Interviewer: What is the target, and where is its site?

Designer: It is a MerR family transcriptional regulator from a Prevotellaceae bacterium, possibly just one domain. The site combines helical and loop residues, with acidic, basic and hydrophobic side chains close together. The binder is a nanobody, numbered sequentially along its chain. Every structure and binding outcome here is computed rather than measured.

Interviewer: Here is the target: MPVKADKDLKLYYSIGEVAEMFGVNDTLLRFWEREFPQISPKKGARGIRQYTKRDIETVRVVYNLVKVRGLRIEAAREALRNNYNATASATEVVDRLRAIREELVSIREELGSLQ

And the starting nanobody: QVQLQESGGGLVQAGGSLRLSCAASGSDIDFRPRGWYRQAPGKEREFVAGIFAFGNAKYADSVKGRFTISRDNAKNTVYLQMNSLKPEDTAVYYCAVLGFGSIRRGRFVPGEDTYWGQGTQVTVSS

Modelled complex:
Amino acid sequence: MPVKADKDLKLYYSIGEVAEMFGVNDTLLRFWEREFPQISPKKGARGIRQYTKRDIETVRVVYNLVKVRGLRIEAAREALRNNYNATASATEVVDRLRAIREELVSIREELGSLQ
Amino acid sequence: QVQLQESGGGLVQAGGSLRLSCAASGSDIDFRPRGWYRQAPGKEREFVAGIFAFGNAKYADSVKGRFTISRDNAKNTVYLQMNSLKPEDTAVYYCAVLGFGSIRRGRFVPGEDTYWGQGTQVTVSS
């Protein structure tokens, strides 16, 4: 599906590609697969992981719980299992608030420099 | 097949601010790393800032704390907020879409599969 998949949307990503989307290495993703059962990419005929966009979104939720919010693995597992819809919403809100904070800091610096 | 258009450059006094934008269009560029690079007269192009698909960012030491990179994946657009500008920041600024595998080369090191914009001039006067 290489050429048609590109035109119809790429269907699968390798573990190395997904790791790079988050700026992390494959070893961390393999660890998260072990610790978060919700991250379960199918393996192809040769045992090579095939991440879908749904798999990537699950990794994104875990990334925000662990790396952005700083939850310990146990707390992140509980948050993901018990409050999936609420956790996904909260992660989206936190991402938006973080972006707003960065913009506000930049504006404050601009105002300070205008003397 | 991939096109990049920078905007937001110009002339500004030292201590001022500018915001650069880089809109990308084309196929097969979703989730790729994005970066800003600059080239002053007589110097080689140098890394300024880079950002992975979901917000993890890296900065050159010379711009840390003054510049902020961000991206809007829905618009395929990356931004560079440049504050506390210095005459040394004067350069042509280029945006880039990097291929996967840039981490192996040393994070945001451009490879043969990199797409470049045409560049936008930033001039910081004393």

Edits are to the nanobody, and each variant is compared with the parent, the best design so far. Could you estimate whether P33→R strengthens, weakens or preserves binding?

Designer: Strengthens, by this estimate. In CDR1, proline merely rests against target E20, whereas arginine forms a salt bridge with it. The pose shifts, bringing binder F52 against target F22 and F100 against target Y13, though binder S102 loses its hydrogen bonds to E20. The charge pairing plausibly outweighs that loss. This variant becomes the parent.

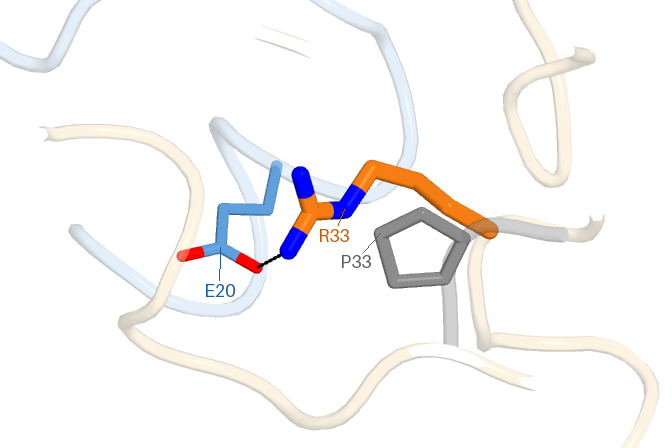
P33→R beside target E20, with the old side chain gray, the new one orange and target residues blue. The close-ups each come from a single predicted structure, whose polar contacts are dashed; the text goes by what most predictions agree on, which may be fewer bonds.

Interviewer: Does binding get worse or better with S27→V + D28→E + G99→A + F100→L?

Designer: Better, most likely. In CDR1, D28 only grazes target K10 and Y13, while the longer glutamate lies against both and hydrogen-bonds to Y13. In CDR3, L100 keeps the phenylalanine's contacts with target Y13, E17 and M21 but leaves E20, which gains hydrogen bonds from the backbone of binder S102 and I103. Position 27 still has no steady contact, and 99 still skims E20. This comparison can't divide the credit, and all four edits carry forward.

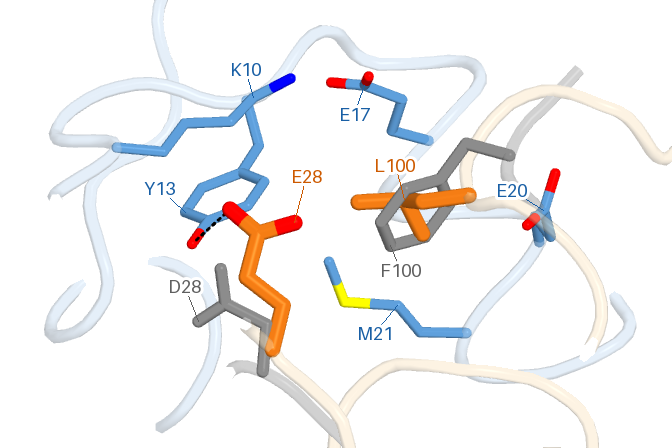
F100→L and D28→E near target K10, Y13, E17, E20 and M21, with the old binder laid onto the new pose.

Interviewer: Weaker or stronger: the binder with F52→L?

Designer: Weaker, as predicted. This CDR2 phenylalanine sits against target F22 and G23, which leucine only brushes. Binder A53 loses its backbone hydrogen bond to target M21, and E28 comes away from target Y13. A new salt bridge from binder D30 to target K53 apparently doesn't compensate. The broad ring may help seat the loop, and the parent keeps it.

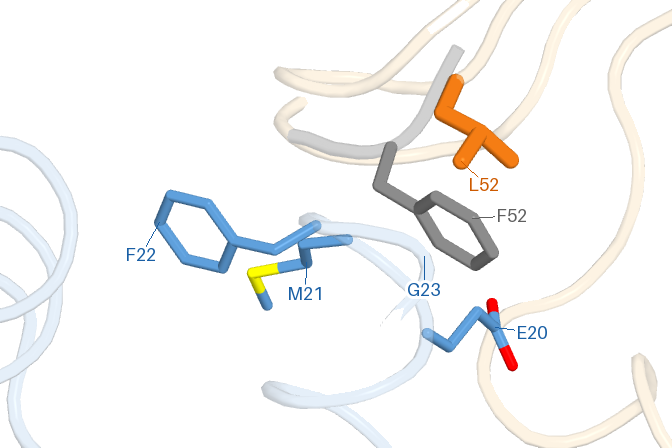
F52→L beside target E20, M21, F22 and G23.

Interviewer: Is F54→L an upgrade?

Designer: No, a large predicted downgrade. F54, also in CDR2, nestles against target M21, F22 and R60 and makes a backbone hydrogen bond with M21. With leucine, no reliable binding arrangement emerges, so there are no new contacts to compare. I infer that hydrophobicity alone is insufficient here, and the ring's size and shape matter.

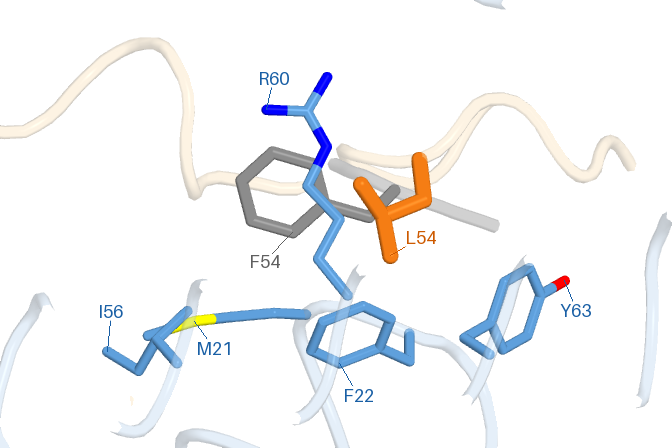
F54→L near target M21, F22, I56, R60 and Y63, with the variant laid onto the parent's pose.

Interviewer: What is your best estimate of how R33→H affects binding?

Designer: It weakens it greatly, by this estimate. The parent's arginine makes a salt bridge to target E20, but the histidine variant can't be placed on the target with confidence. Histidine is shorter and mostly uncharged at neutral pH, so it probably can't reproduce that pairing.

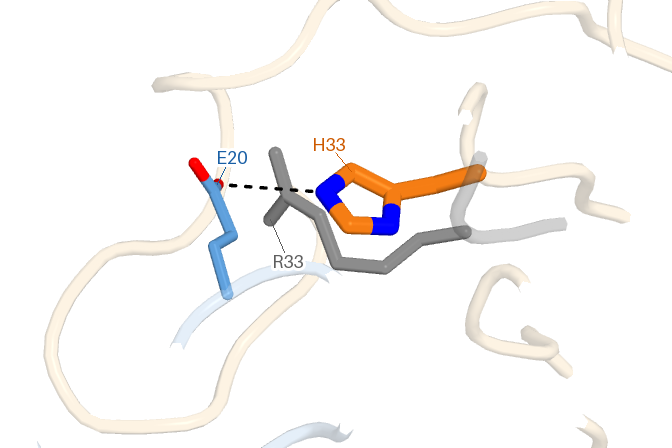
R33→H beside target E20.

Interviewer: Worse or better with L100→F?

Designer: Much worse, most likely. Restoring phenylalanine keeps leucine's contacts with target Y13, E17 and M21 and adds E20. However, binder E28 no longer lies against Y13, and binder F31 leaves target K53 and I56. The larger ring may disturb the neighboring CDR1. This isolates one of the four earlier edits and favors leucine in this parent.

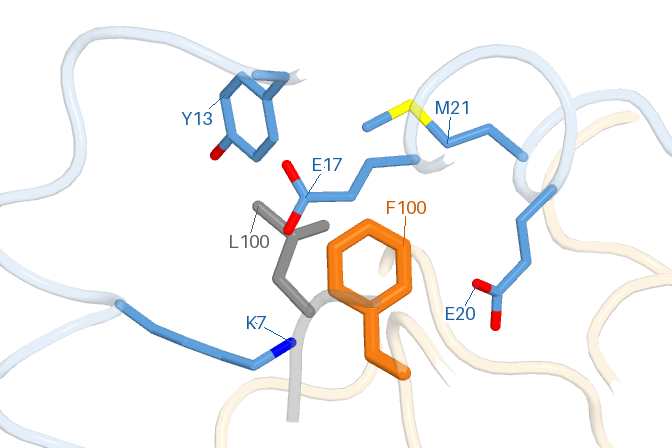
L100→F among target K7, Y13, E17, E20 and M21.

Interviewer: Is the binder weaker or stronger with G55→R?

Designer: Far weaker, in the model. This CDR2 glycine lightly touches target M21, F22 and Y63. Arginine instead meets a different region, contacting target D95 and A99 and hydrogen-bonding to the D95 backbone. The binder's framework gains contacts with target S106 and E109, but F31 loses target K53, and I103 loses its hydrogen bond to target E20. The long side chain may not fit where glycine sits.

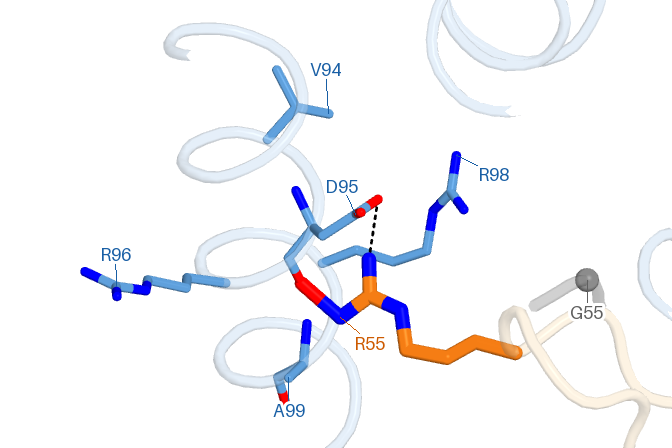
G55→R near target V94, D95, R96, R98 and A99, with the old binder laid onto the new pose.

Interviewer: Is G55→A an upgrade?

Designer: No, a predicted downgrade. Alanine turns glycine's light touch into firmer contact with target F22 and Y63, but binder F52 loses F22. Even a methyl group may crowd this spot, or the loop may need a backbone shape that glycine adopts more easily.

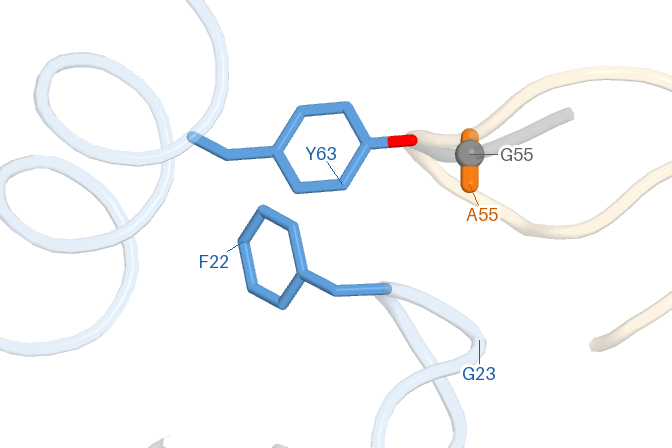
G55→A beside target F22, G23 and Y63.

Interviewer: Does R33→P + F52→I + F54→D + L100→H strengthen, weaken or preserve binding?

Designer: Weakens it sharply, by this estimate, and no dependable complex emerges. The edits remove the arginine paired with target E20, the rings against target F22, and the leucine against target Y13 and M21. Aspartate also brings a charge to a largely hydrophobic patch. Any of these could contribute.

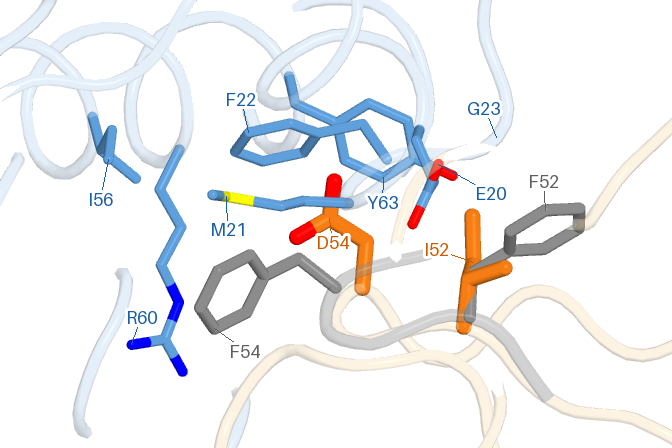
F54→D and F52→I near target E20, M21, F22, G23, I56, R60 and Y63, with the variant laid onto the parent's pose.

Interviewer: Does F31→L + F52→R + F54→Y + S102→Y make binding worse or better?

Designer: Much worse, most likely. In CDR1, L31 keeps target Y13 and M21 but loses K53 and I56. R52 gives up target F22 and forms a salt bridge with E20, while Y54 retains phenylalanine's contacts. In CDR3, both position 102 and G101 lose backbone hydrogen bonds to E20, and the hydrogen bond to M21 from binder A53 gives way to one from G55. No edit is isolated, but an added salt bridge doesn't rescue the combination.

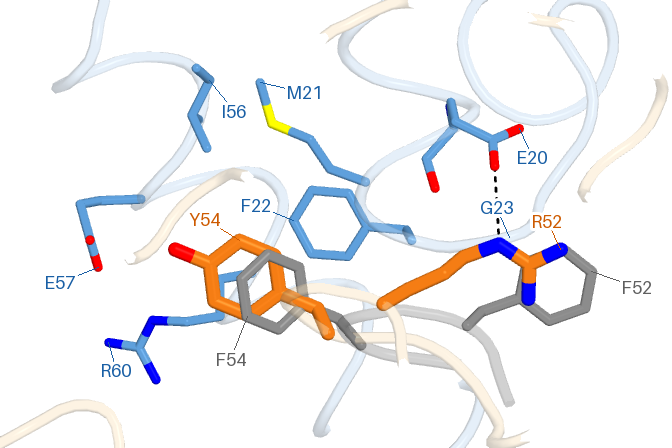
F54→Y and F52→R among target E20, M21, F22, G23, I56, E57 and R60.

Interviewer: Weaker or stronger with G55→E?

Designer: Predicted to be far weaker. Glycine sits close to target M21, F22 and Y63, while the glutamate variant finds no convincing placement. Since positive, negative and small neutral replacements all fare worse, space or backbone geometry is a likelier explanation than charge.

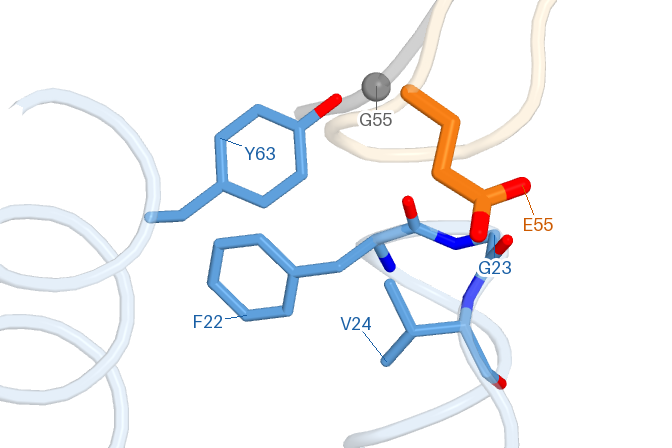
G55→E near target F22, G23, V24 and Y63, with the variant laid onto the parent's pose.

Interviewer: Would F31→I + F52→W + F54→I + S102→H be an upgrade?

Designer: No, a steep downgrade in the prediction. I31 trades target K53 and I56 for E17, W52 keeps only target G23, and H102 has no steady contact. I54 retains the old contacts and adds target Y63 and a backbone hydrogen bond to R60. But the pose moves: binder R33 loses its close fit against target E20, and binder E28 leaves Y13 and approaches target E17. Those like charges probably add to the cost.

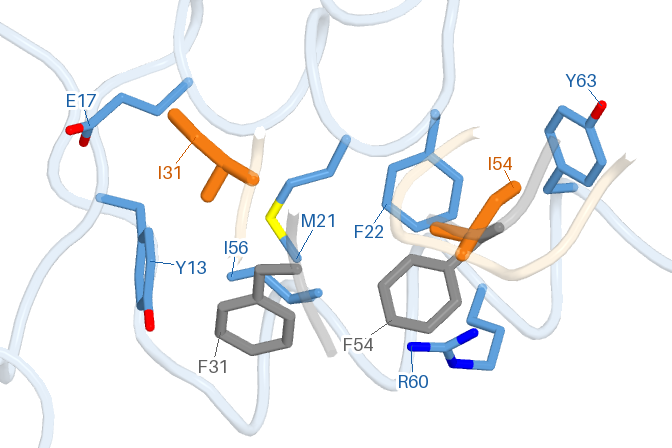
F54→I and F31→I among target Y13, E17, M21, F22, I56, R60 and Y63.

Interviewer: What is your estimate for F52→H + F54→Y + A99→G + L100→Y?

Designer: It weakens binding greatly, by this estimate. H52 hydrogen-bonds to the target's E20 backbone but loses F22. Y54 keeps its backbone bond to target M21, yet neither it nor Y100 lies snugly against that methionine as their predecessors do. Position 99 still skims E20, while binder S102 and I103 lose their hydrogen bonds to it. Poorer coverage of M21 and a looser CDR3 may both matter.

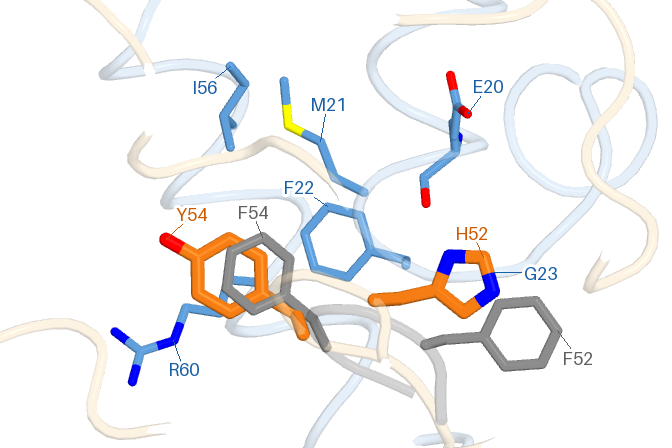
F54→Y and F52→H among target E20, M21, F22, G23, I56 and R60.

Interviewer: Is binding worse or better with V27→Y + F52→M + G55→S + L100→I?

Designer: Far worse, most likely. Y27 just reaches target K10, and M52 swaps target F22 and G23 for E20. S55 contacts target F22 and Y63 and hydrogen-bonds to the F22 backbone. I100 keeps only target E17, losing Y13 and M21. The pose shifts, and binder E28 pairs with target K53. The polar gains seem not to replace the lost hydrophobic contacts, though the edits can't be separated.

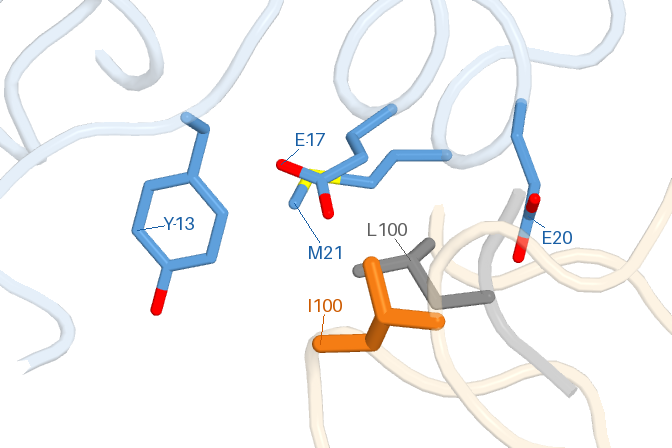
L100→I near target Y13, E17, E20 and M21.

Interviewer: Weaker or stronger: V27→D + E28→A + R33→H + F52→V?

Designer: Much weaker, as modelled. D27 puts a negative charge near target D6, and A28 gives up target K10 and Y13, only grazing D8. H33 hydrogen-bonds to target E20 but lacks the salt bridge, and the small V52 hardly reaches target F22 and G23. Repulsion and lost contacts plausibly add up.

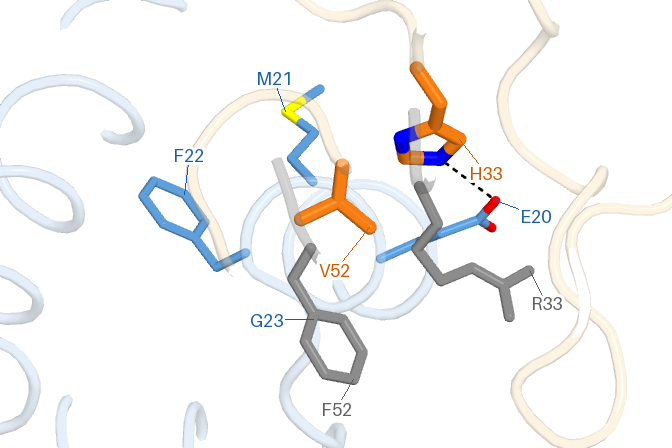
F52→V and R33→H near target E20, M21, F22 and G23.

Interviewer: Is L100→K an upgrade?

Designer: No, a major predicted downgrade. Lysine forms a salt bridge with target E17, but it loses leucine's contacts with Y13 and M21 and sits near the positive target K10. The pose shifts, separating binder E28 from Y13, and target I56 now meets binder F54 instead of F31. Despite the nearby glutamate, this position appears to suit a hydrophobic side chain of leucine's shape.

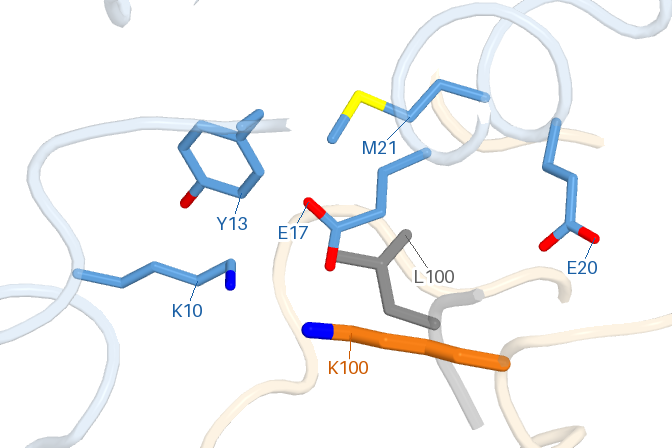
L100→K among target K10, Y13, E17, E20 and M21.

Interviewer: Which design comes out best overall?

Designer: The one with S27→V + D28→E + P33→R + G99→A + F100→L. It is predicted to bind better than the start, with a confidently modelled interface.

Its sequence is: QVQLQESGGGLVQAGGSLRLSCAASGVEIDFRRRGWYRQAPGKEREFVAGIFAFGNAKYADSVKGRFTISRDNAKNTVYLQMNSLKPEDTAVYYCAVLALGSIRRGRFVPGEDTYWGQGTQVTVSS

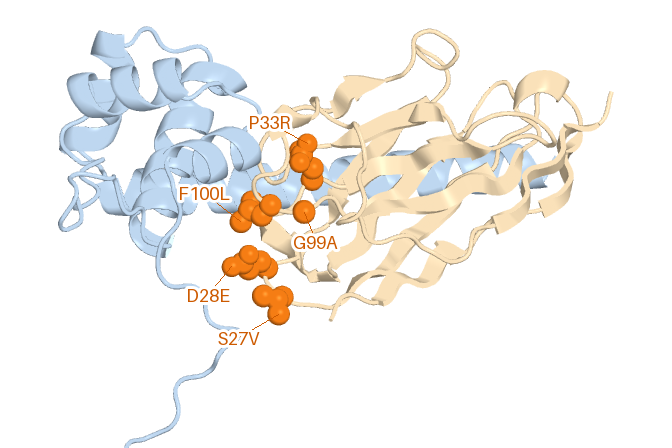
The whole final complex, target pale blue and binder pale orange, with side chains that differ from the start as orange spheres.

Interviewer: What does this target want from a binder?

Designer: The predictions favor a polar grip on target E20 and hydrophobic cover around target Y13, M21 and F22. For E20, that means arginine at binder position 33 and backbone hydrogen bonds from CDR3 residues 101 to 103. For the hydrophobic surface, it means phenylalanine at binder 52 and 54 and leucine at 100, with the backbone of A53 and F54 bonding to M21. Binder 55 does best as glycine. Binder F31 spans target Y13, M21, K53 and I56, and E28 reaches K10 and Y13, although neither is tested alone.

The predictions disfavor leucine in place of either CDR2 ring, histidine at 33, side chains at 55, and a ring or positive charge at 100. They also suggest keeping like charges apart, and not trading a well-fitted hydrophobic contact for an extra salt bridge.